# Design review: a minibinder for an Achromobacter SPOR domain-containing protein

Target sequence: ALALLEGRNAPASAPKPDTPKPAASKGNFVLQIAAYTTSEDAQSRRGKLHQAGVTNAFVEQATINGKQQYRLRVGPFPSREAAQAAQARLRTLGYDNGFIAVQ

Starting binder sequence: SDELERINILSNGEELVKELRRAIRRRDKAGIRMDLSYVRNLMRRMRRRSVGDAAINKYLSIFTYLEREGERVLRQ

Computed backbone of the complex, before any changes:
């Protein structure tokens, strides 16, 4: 996943991607890596992931037992293999308890 | 922190129930094997906190059932 996103730069003449964006597809894979009690904490961690090159990190809001949670997720990935590679990378960054789900 | 760990356990529980049910329904053996590894780790974390916690014990019951169902599909 990181490799799919890290190669993008705006060229000096005309900004456009050098490679196609991954398309949403049936069986899209998403990695959930952490949950937080405030949006501020989740967004701060998302920002740190973006700085580390994980630019497809995003935050989703959920309510469990009447309490709001903010889930930090990475994706989507076009294949299970891509999601597994991203998961391995995220473990080196300290996210040991994540899991891959299919959307 | 202990409360942050509980929040992560419950968030993972909610989503992993959905994911493992989906994999079992679709008889996705590779998905089931992967999901069971996540579930076993989560159940260990849950057992460390299960005394006096109704929500965690509810998930432990659900995952005990789903683990058996997933293993049954893997044997087919």
């Amino acid at each position: 996943a990181l490799a799919l996103l890290e190669g993008r730069n705006a060229p000096a003449s005309a900004p456009k991607p050098d490679t196609p964006k991954p398309a949403a597809s049936k069986g899209n894979f998403v990695l959930q890596i952490a949950a937080y009690t405030t949006s501020e904490d989740a967004q701060s961690r998302r920002g740190k992931l973006h700085q580390a090159g994980v630019t497809n990190a995003f935050v989703e809001q959920a309510t469990i037992n009447g309490k709001q949670q903010y889930r930090l997720r990475v994706g989507p990935f076009p294949s299970r293999e891509a999601a597994q590679a991203a998961q391995a990378r995220l473990r080196t960054l300290g996210y040991d308890n994540g899991f891959i789900a299919v959307q | 922190s202990d409360e942050l760990e509980r929040i992560n356990i419950l968030s993972n529980g909610e989503e992993l129930v959905k994911e493992l049910r989906r994999a079992i329904r679709r008889r996705d053996k590779a998905g089931i094997r992967m999901d069971l590894s996540y579930v076993r780790n989560l159940m260990r974390r849950m057992r460390r906190r299960s005394v006096g916690d109704a929500a965690i014990n509810k998930y432990l019951s659900i995952f005990t059932y789903l683990e058996r169902e997933g293993e049954r599909v893997l044997r087919q």

The target is a SPOR domain-containing protein from Achromobacter, possibly just one domain of it. The site spans strand residues including Gln32, Ala35, Tyr36, Gln69, Arg71, Arg73, Phe99 and Ile100, the loop residues Thr37 and Asn97, and the helical residues Arg80, Gln84 and Gln87. The 76-residue binder lays helix 1 along the strands, while helix 2 runs from target Arg80 past Ile100 to Asn97.

All structures here are computed models, and the binding outcomes are predictions drawn from them, with nothing measured. Each trial is built on and compared with the reference, meaning the best design up to that point. Substitutions are always in the binder.

## The two helices facing the target

Trial 1 puts alanine in place of Ile7 and histidine in place of Glu15, and predicted affinity is much lower. In the reference, both on helix 1, Ile7 rests against target Thr37 and Gln69, and Glu15 touches target Phe99 and forms salt bridges with target Arg71 and Arg73. The variant cannot be placed reliably. Lost packing and lost negative charge are both plausible causes, and the trial cannot separate them.

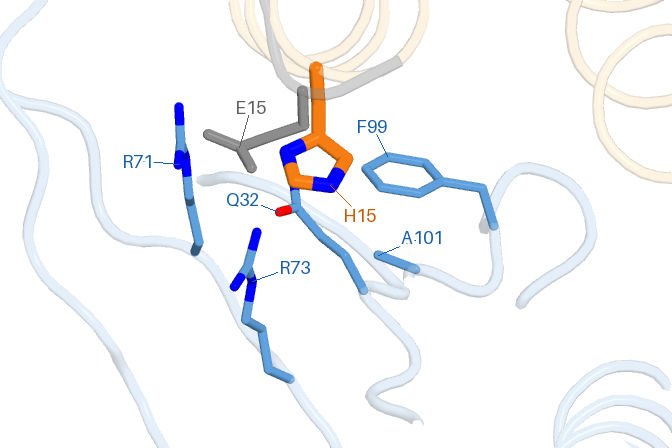
Histidine in place of Glu15 near target Arg71, Arg73 and Phe99, with the old side chain gray, the new one orange and target residues blue. Each close-up shows one of several predicted models, with close polar atoms joined by dashes; only those that persist from model to model count as bonds in the text.

Trial 2, with glutamate in place of Asp35 on helix 2, gives much higher predicted affinity. The side chain keeps its charge and grows by one methylene, but both versions only graze target Ile100. Elsewhere, binder Arg22 gains a hydrogen bond to the backbone of target Val102. The local contacts do not explain so large a gain. Glu35 is carried forward in the new reference.

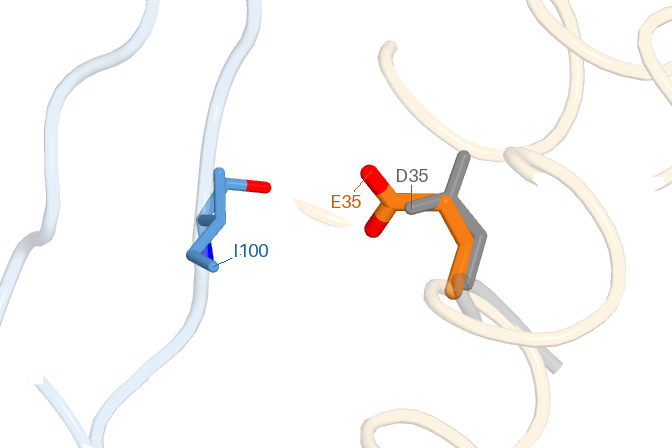
Glutamate in place of Asp35, beside target Ile100.

Trial 3 combines glutamine in place of Met34 with glycine in place of Tyr38. Predicted affinity falls steeply. Met34 lies against target Arg80, Gln84 and Ile100, while Tyr38 covers target Gln87, Phe99 and Ile100 and hydrogen-bonds to that glutamine. No dependable binding arrangement emerges for the variant. The pair probably strips nonpolar surface from helix 2, and glycine may also loosen the helix, but the share of each is unknown.

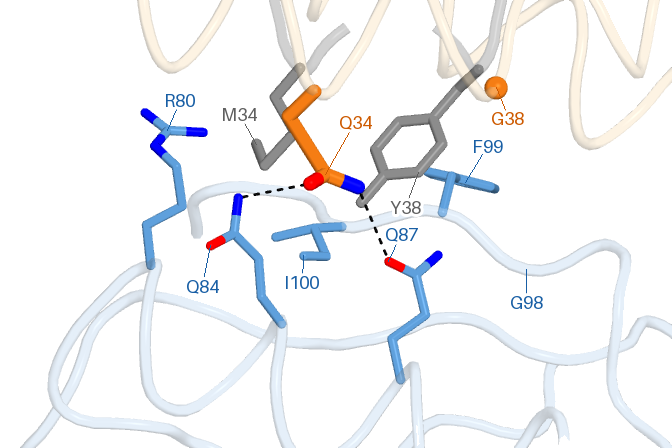
Glutamine in place of Met34 and glycine in place of Tyr38, with target Arg80, Gln84, Gln87, Phe99 and Ile100.

## The target loops at Asn97 and Thr37

With lysine in place of Asn12, trial 4 has far lower predicted affinity. The helix 1 asparagine hydrogen-bonds to the backbone of target Asn97 and sits against target Phe99. The variant's position on the target is uncertain. A long, charged side chain seems a poor substitute for a short amide that reaches the backbone directly.

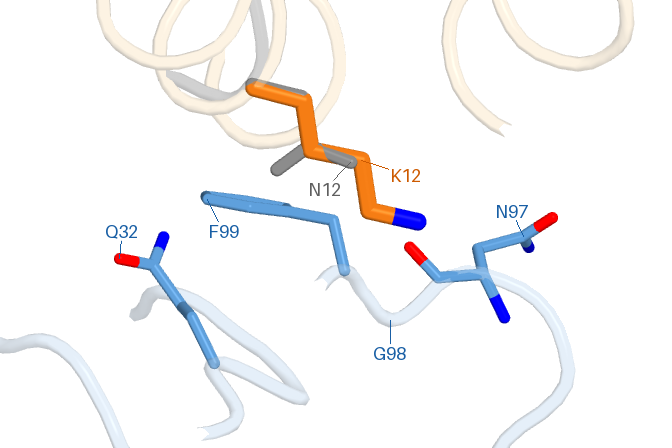
Lysine in place of Asn12, overlaid on the reference pose near target Gln32, Asn97 and Phe99.

Trial 5 tests lysine in place of Arg45 on helix 2, and predicted affinity drops sharply. Arginine leans on target Asn97, which lysine hardly reaches. Binder Asn12 and Asn41 both lose their hydrogen bonds to that residue, and Asn12 bonds to target Gln32 instead. Since the charge is unchanged, arginine's reach and flat guanidinium group may be what support this network.

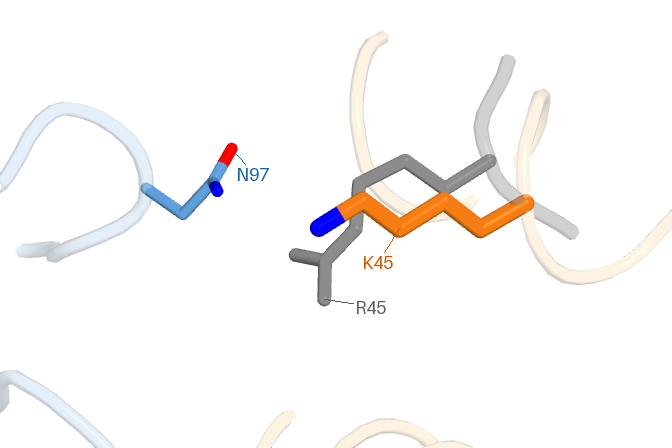
Lysine in place of Arg45, beside target Asn97.

In trial 6, tyrosine in place of Ile7 leaves predicted affinity much lower. Isoleucine contacts target Thr37 in this reference, whereas tyrosine spreads over target Ala35, Tyr36 and Thr37 and hydrogen-bonds to target Gln69. However, binder Asn12 loses its bond to the target Asn97 backbone. The ring may gain its local contacts by shifting helix 1 away from a more valuable one.

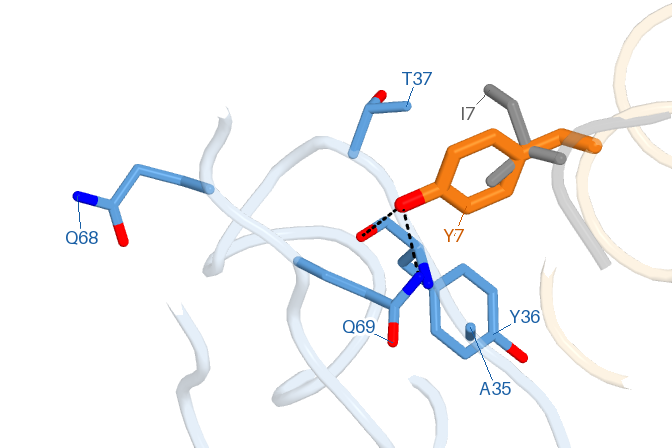
Tyrosine in place of Ile7, with target Ala35, Tyr36, Thr37 and Gln69.

## The patch between target Arg80 and Ile100

Trial 7 pairs histidine in place of Ile7 with aspartate in place of Met34, for a large drop in predicted affinity. The original side chains meet target Thr37 and the target's Arg80, Gln84 and Ile100 patch, respectively, and the variant has no trustworthy placement. Aspartate might in principle pair with the arginine, but it lacks methionine's length and nonpolar surface. Either substitution could be responsible.

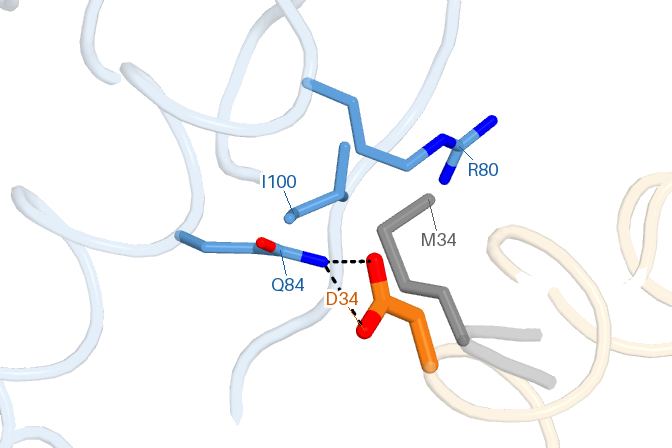
Aspartate in place of Met34, near target Arg80, Gln84 and Ile100.

Trial 8 introduces tryptophan in place of Met34 alone. Predicted affinity is far lower. Methionine's contacts with target Arg80, Gln84 and Ile100 give way to a complex that cannot be modeled with confidence. Hydrophobicity alone appears insufficient: the patch probably suits a slim, flexible chain better than a broad, rigid ring.

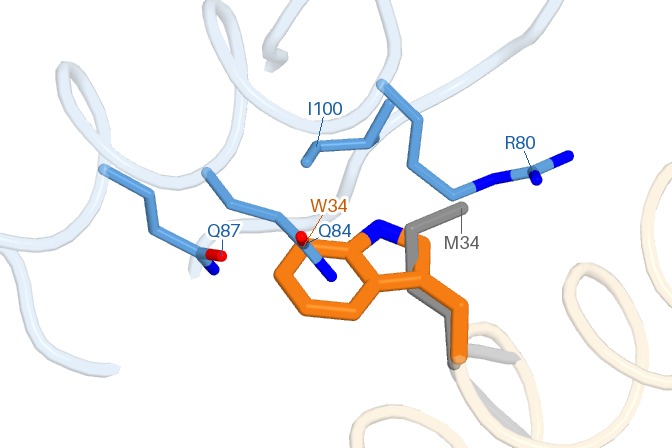
Tryptophan in place of Met34, overlaid on the reference pose with target Arg80, Gln84, Gln87 and Ile100.

## The target amides Gln32, Gln69 and Asn97

Leucine in place of Ser11, in trial 9, lowers predicted affinity greatly. Serine, on helix 1, hydrogen-bonds to target Gln32 and Gln69. Leucine has no hydroxyl and instead presses against target Ala35 and Gln69, while binder Asn12 switches from the target Asn97 backbone to target Gln32. A small polar residue here seems to satisfy the glutamines and help keep its neighbor in register.

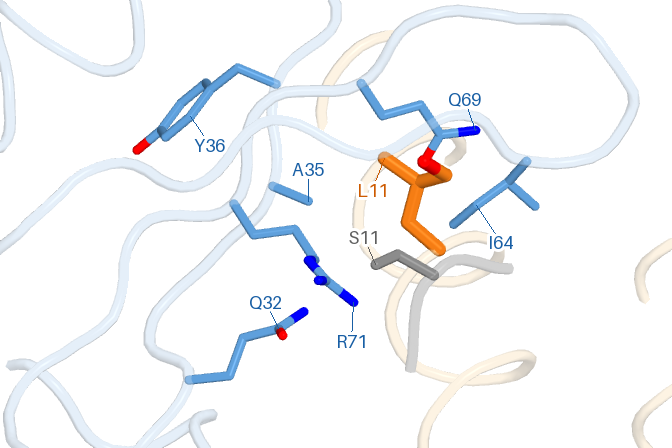
Leucine in place of Ser11, among target Gln32, Ala35, Gln69 and Arg71.

Trial 10 has serine in place of Arg45, and its predicted affinity is much lower. Arginine's contact with target Asn97 is likely beyond serine's reach, although the variant's pose is too uncertain to show this. Together with the lysine result, it suggests that neither charge nor polarity alone replaces arginine.

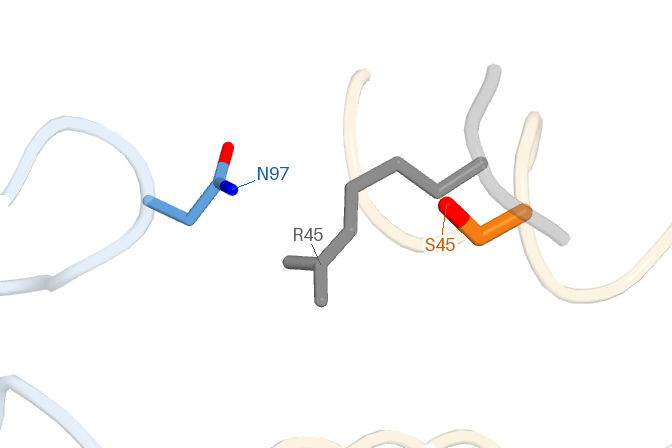
Serine in place of Arg45, near target Asn97.

## The edges of the interface

Trial 11 puts valine in place of Ala30 on helix 2, with predicted affinity essentially unchanged. Alanine only brushes target Arg80, and valine makes fuller contact with it. The added packing brings no evident benefit, so the reference keeps Ala30.

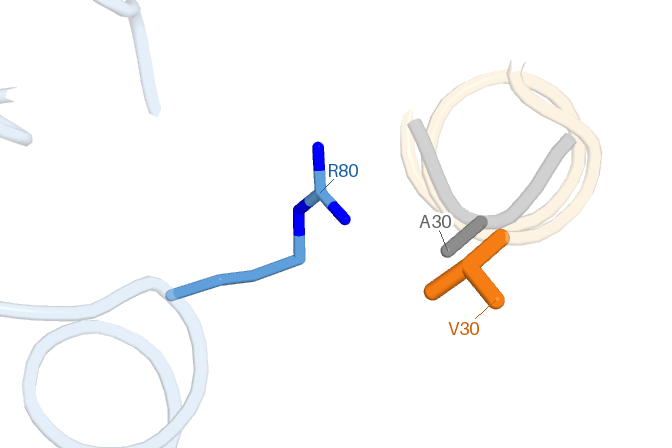
Valine in place of Ala30, beside target Arg80.

In trial 12, valine in place of Ile7 raises predicted affinity. Though one carbon smaller, valine keeps the contact with target Thr37 and adds target Ala35, perhaps because it lets helix 1 settle closer. Binder Arg22 loses its hydrogen bond to the target Val102 backbone, suggesting that this bond is dispensable. Val7 joins Glu35 in the reference.

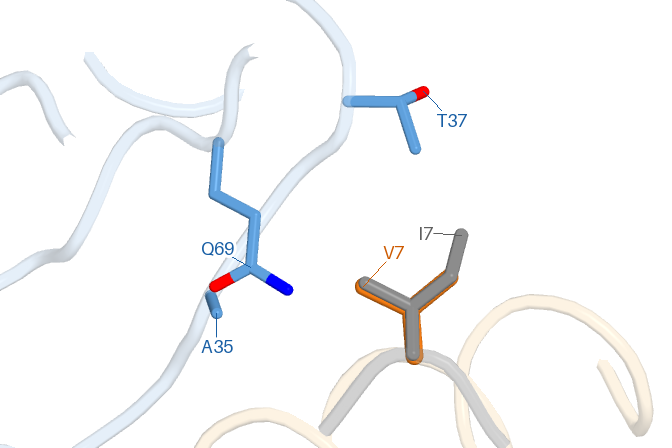
Valine in place of Ile7, with target Ala35, Thr37 and Gln69.

Trial 13 brings phenylalanine in place of Leu4 and isoleucine in place of Ala55. Predicted affinity is higher. Phe4, early in helix 1, meets target Tyr36 as leucine does, now with an aromatic surface. On helix 3, Ile55 just reaches target Asn65, where alanine has no lasting contact.

Binder Val7 also gains packing and, through its backbone, a hydrogen bond with target Gln69. Meanwhile target Arg71 loses its hydrogen bond with binder Ser11, its salt bridge with binder Glu14 and its packing with binder Glu15. The aromatic pairing is a reasonable explanation for the net gain, but neither substitution is tested alone. Both enter the reference.

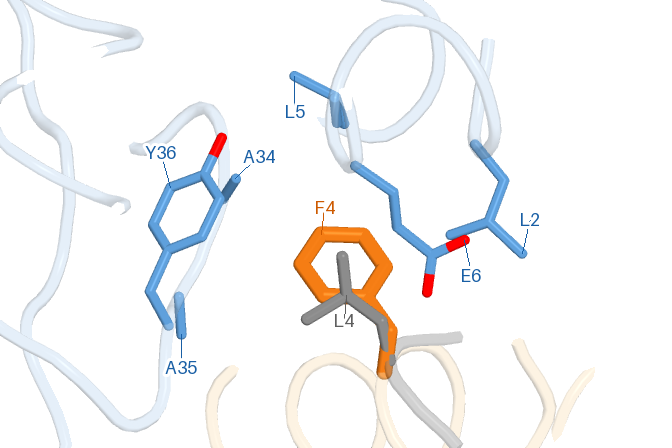
Phenylalanine in place of Leu4, near target Ala34, Ala35 and Tyr36.

Trial 14, with aspartate in place of Phe4 and isoleucine in place of Val7, has lower predicted affinity. Aspartate gives up the contact with target Tyr36 and finds no stable partner. Isoleucine retains valine's contacts with target Ala35, Thr37 and Gln69. This points toward position 4, but trial 12 favors valine over isoleucine, so both may contribute.

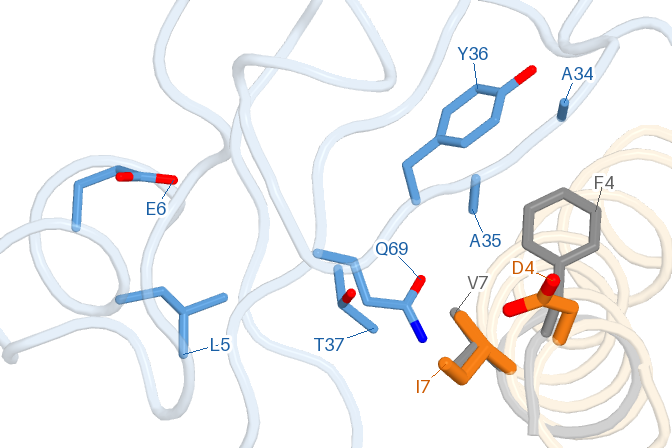
Aspartate in place of Phe4 and isoleucine in place of Val7, with target Ala35, Tyr36, Thr37 and Gln69.

Trial 15 uses valine in place of Glu5 and isoleucine in place of Glu14, and predicted affinity declines. Position 5 makes no persistent target contact in either form, and position 14 touches target Ile64 in both. The backbone of binder Val7 loses its hydrogen bond to target Gln69. Two beta-branched residues may disturb helix 1, or removing two negative charges may weaken attraction to the site's arginines.

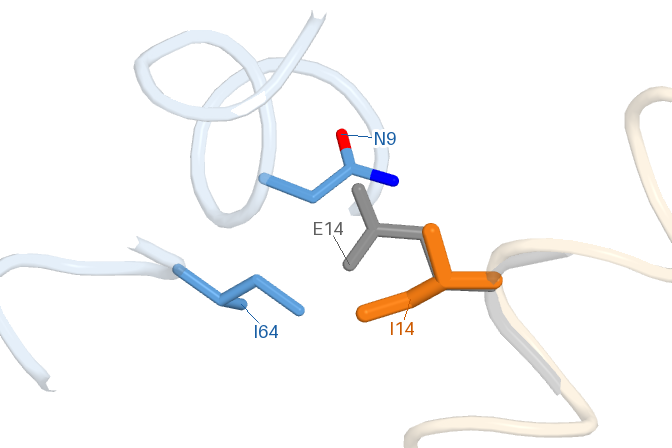
Isoleucine in place of Glu14 near target Asn9 and Ile64, with the reference binder overlaid on the new pose.

With phenylalanine in place of Ala30 in trial 16, predicted affinity is lower. The ring lies against target Arg80, which alanine scarcely meets. Valine makes that contact without benefit, so extra packing here seems to offer little, and a large ring may carry a cost that the contacts do not reveal.

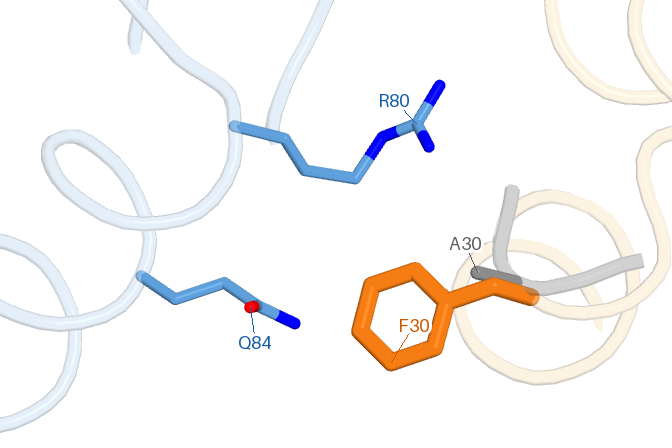
Phenylalanine in place of Ala30, beside target Arg80 and Gln84.

Trial 17 sets histidine in place of Asn41 on helix 2, and predicted affinity stays about level. Both side chains hydrogen-bond to target Asn97, which probably explains why the exchange is tolerated. The reference retains Asn41.

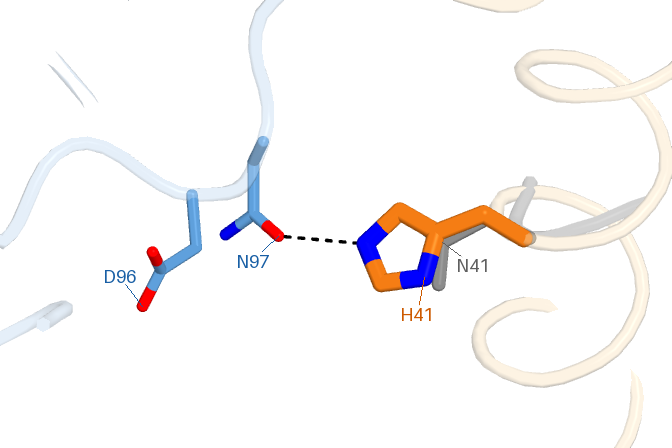
Histidine in place of Asn41, with target Asp96 and Asn97.

## The whole interface

The best design overall is that of trial 13, carrying Phe4, Val7, Glu35 and Ile55. Its predicted affinity is much higher than the starting binder's, and its interface is modeled with confidence.

Final binder sequence: SDEFERVNILSNGEELVKELRRAIRRRDKAGIRMELSYVRNLMRRMRRRSVGDAIINKYLSIFTYLEREGERVLRQ

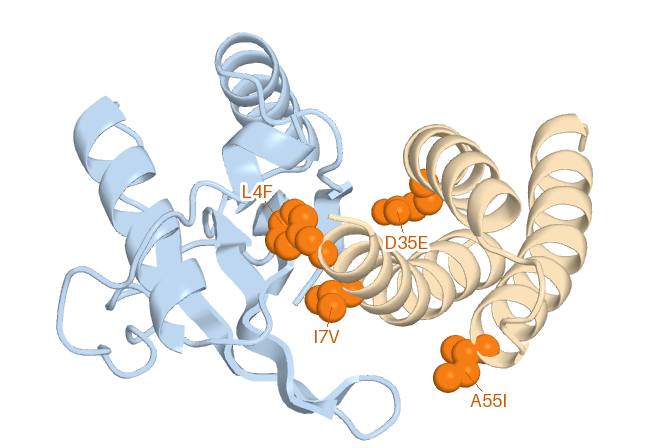
The final complex, with the target pale blue, the binder pale orange and side chains that differ from the start shown as orange spheres.

On helix 1, the predictions favor a hydrophobic residue at position 4 against target Tyr36, with phenylalanine in the best design, and compact valine at position 7 over isoleucine or tyrosine. They favor small hydrogen-bonding residues in the middle: Ser11 for target Gln32 and Gln69, and Asn12 for the target Asn97 backbone. Glu15 complements target Arg71 and Arg73, though it is changed only as part of a pair.

On helix 2, they favor flexible Met34, glutamate over aspartate at position 35, and Arg45 against target Asn97, with asparagine or histidine bonding from position 41. Aromatic Tyr38 covers target Phe99 and Ile100 and looks worth keeping, although its evidence also comes from a paired trial.

The predictions argue against large rings at binder positions 7, 30 and 34, and against replacing Glu5 and Glu14 together with branched hydrophobic residues. Above all, they favor preserving the contacts around target Asn97: each variant seen to lose binder Asn12's bond to that backbone has much lower predicted affinity, even when it gains contacts elsewhere.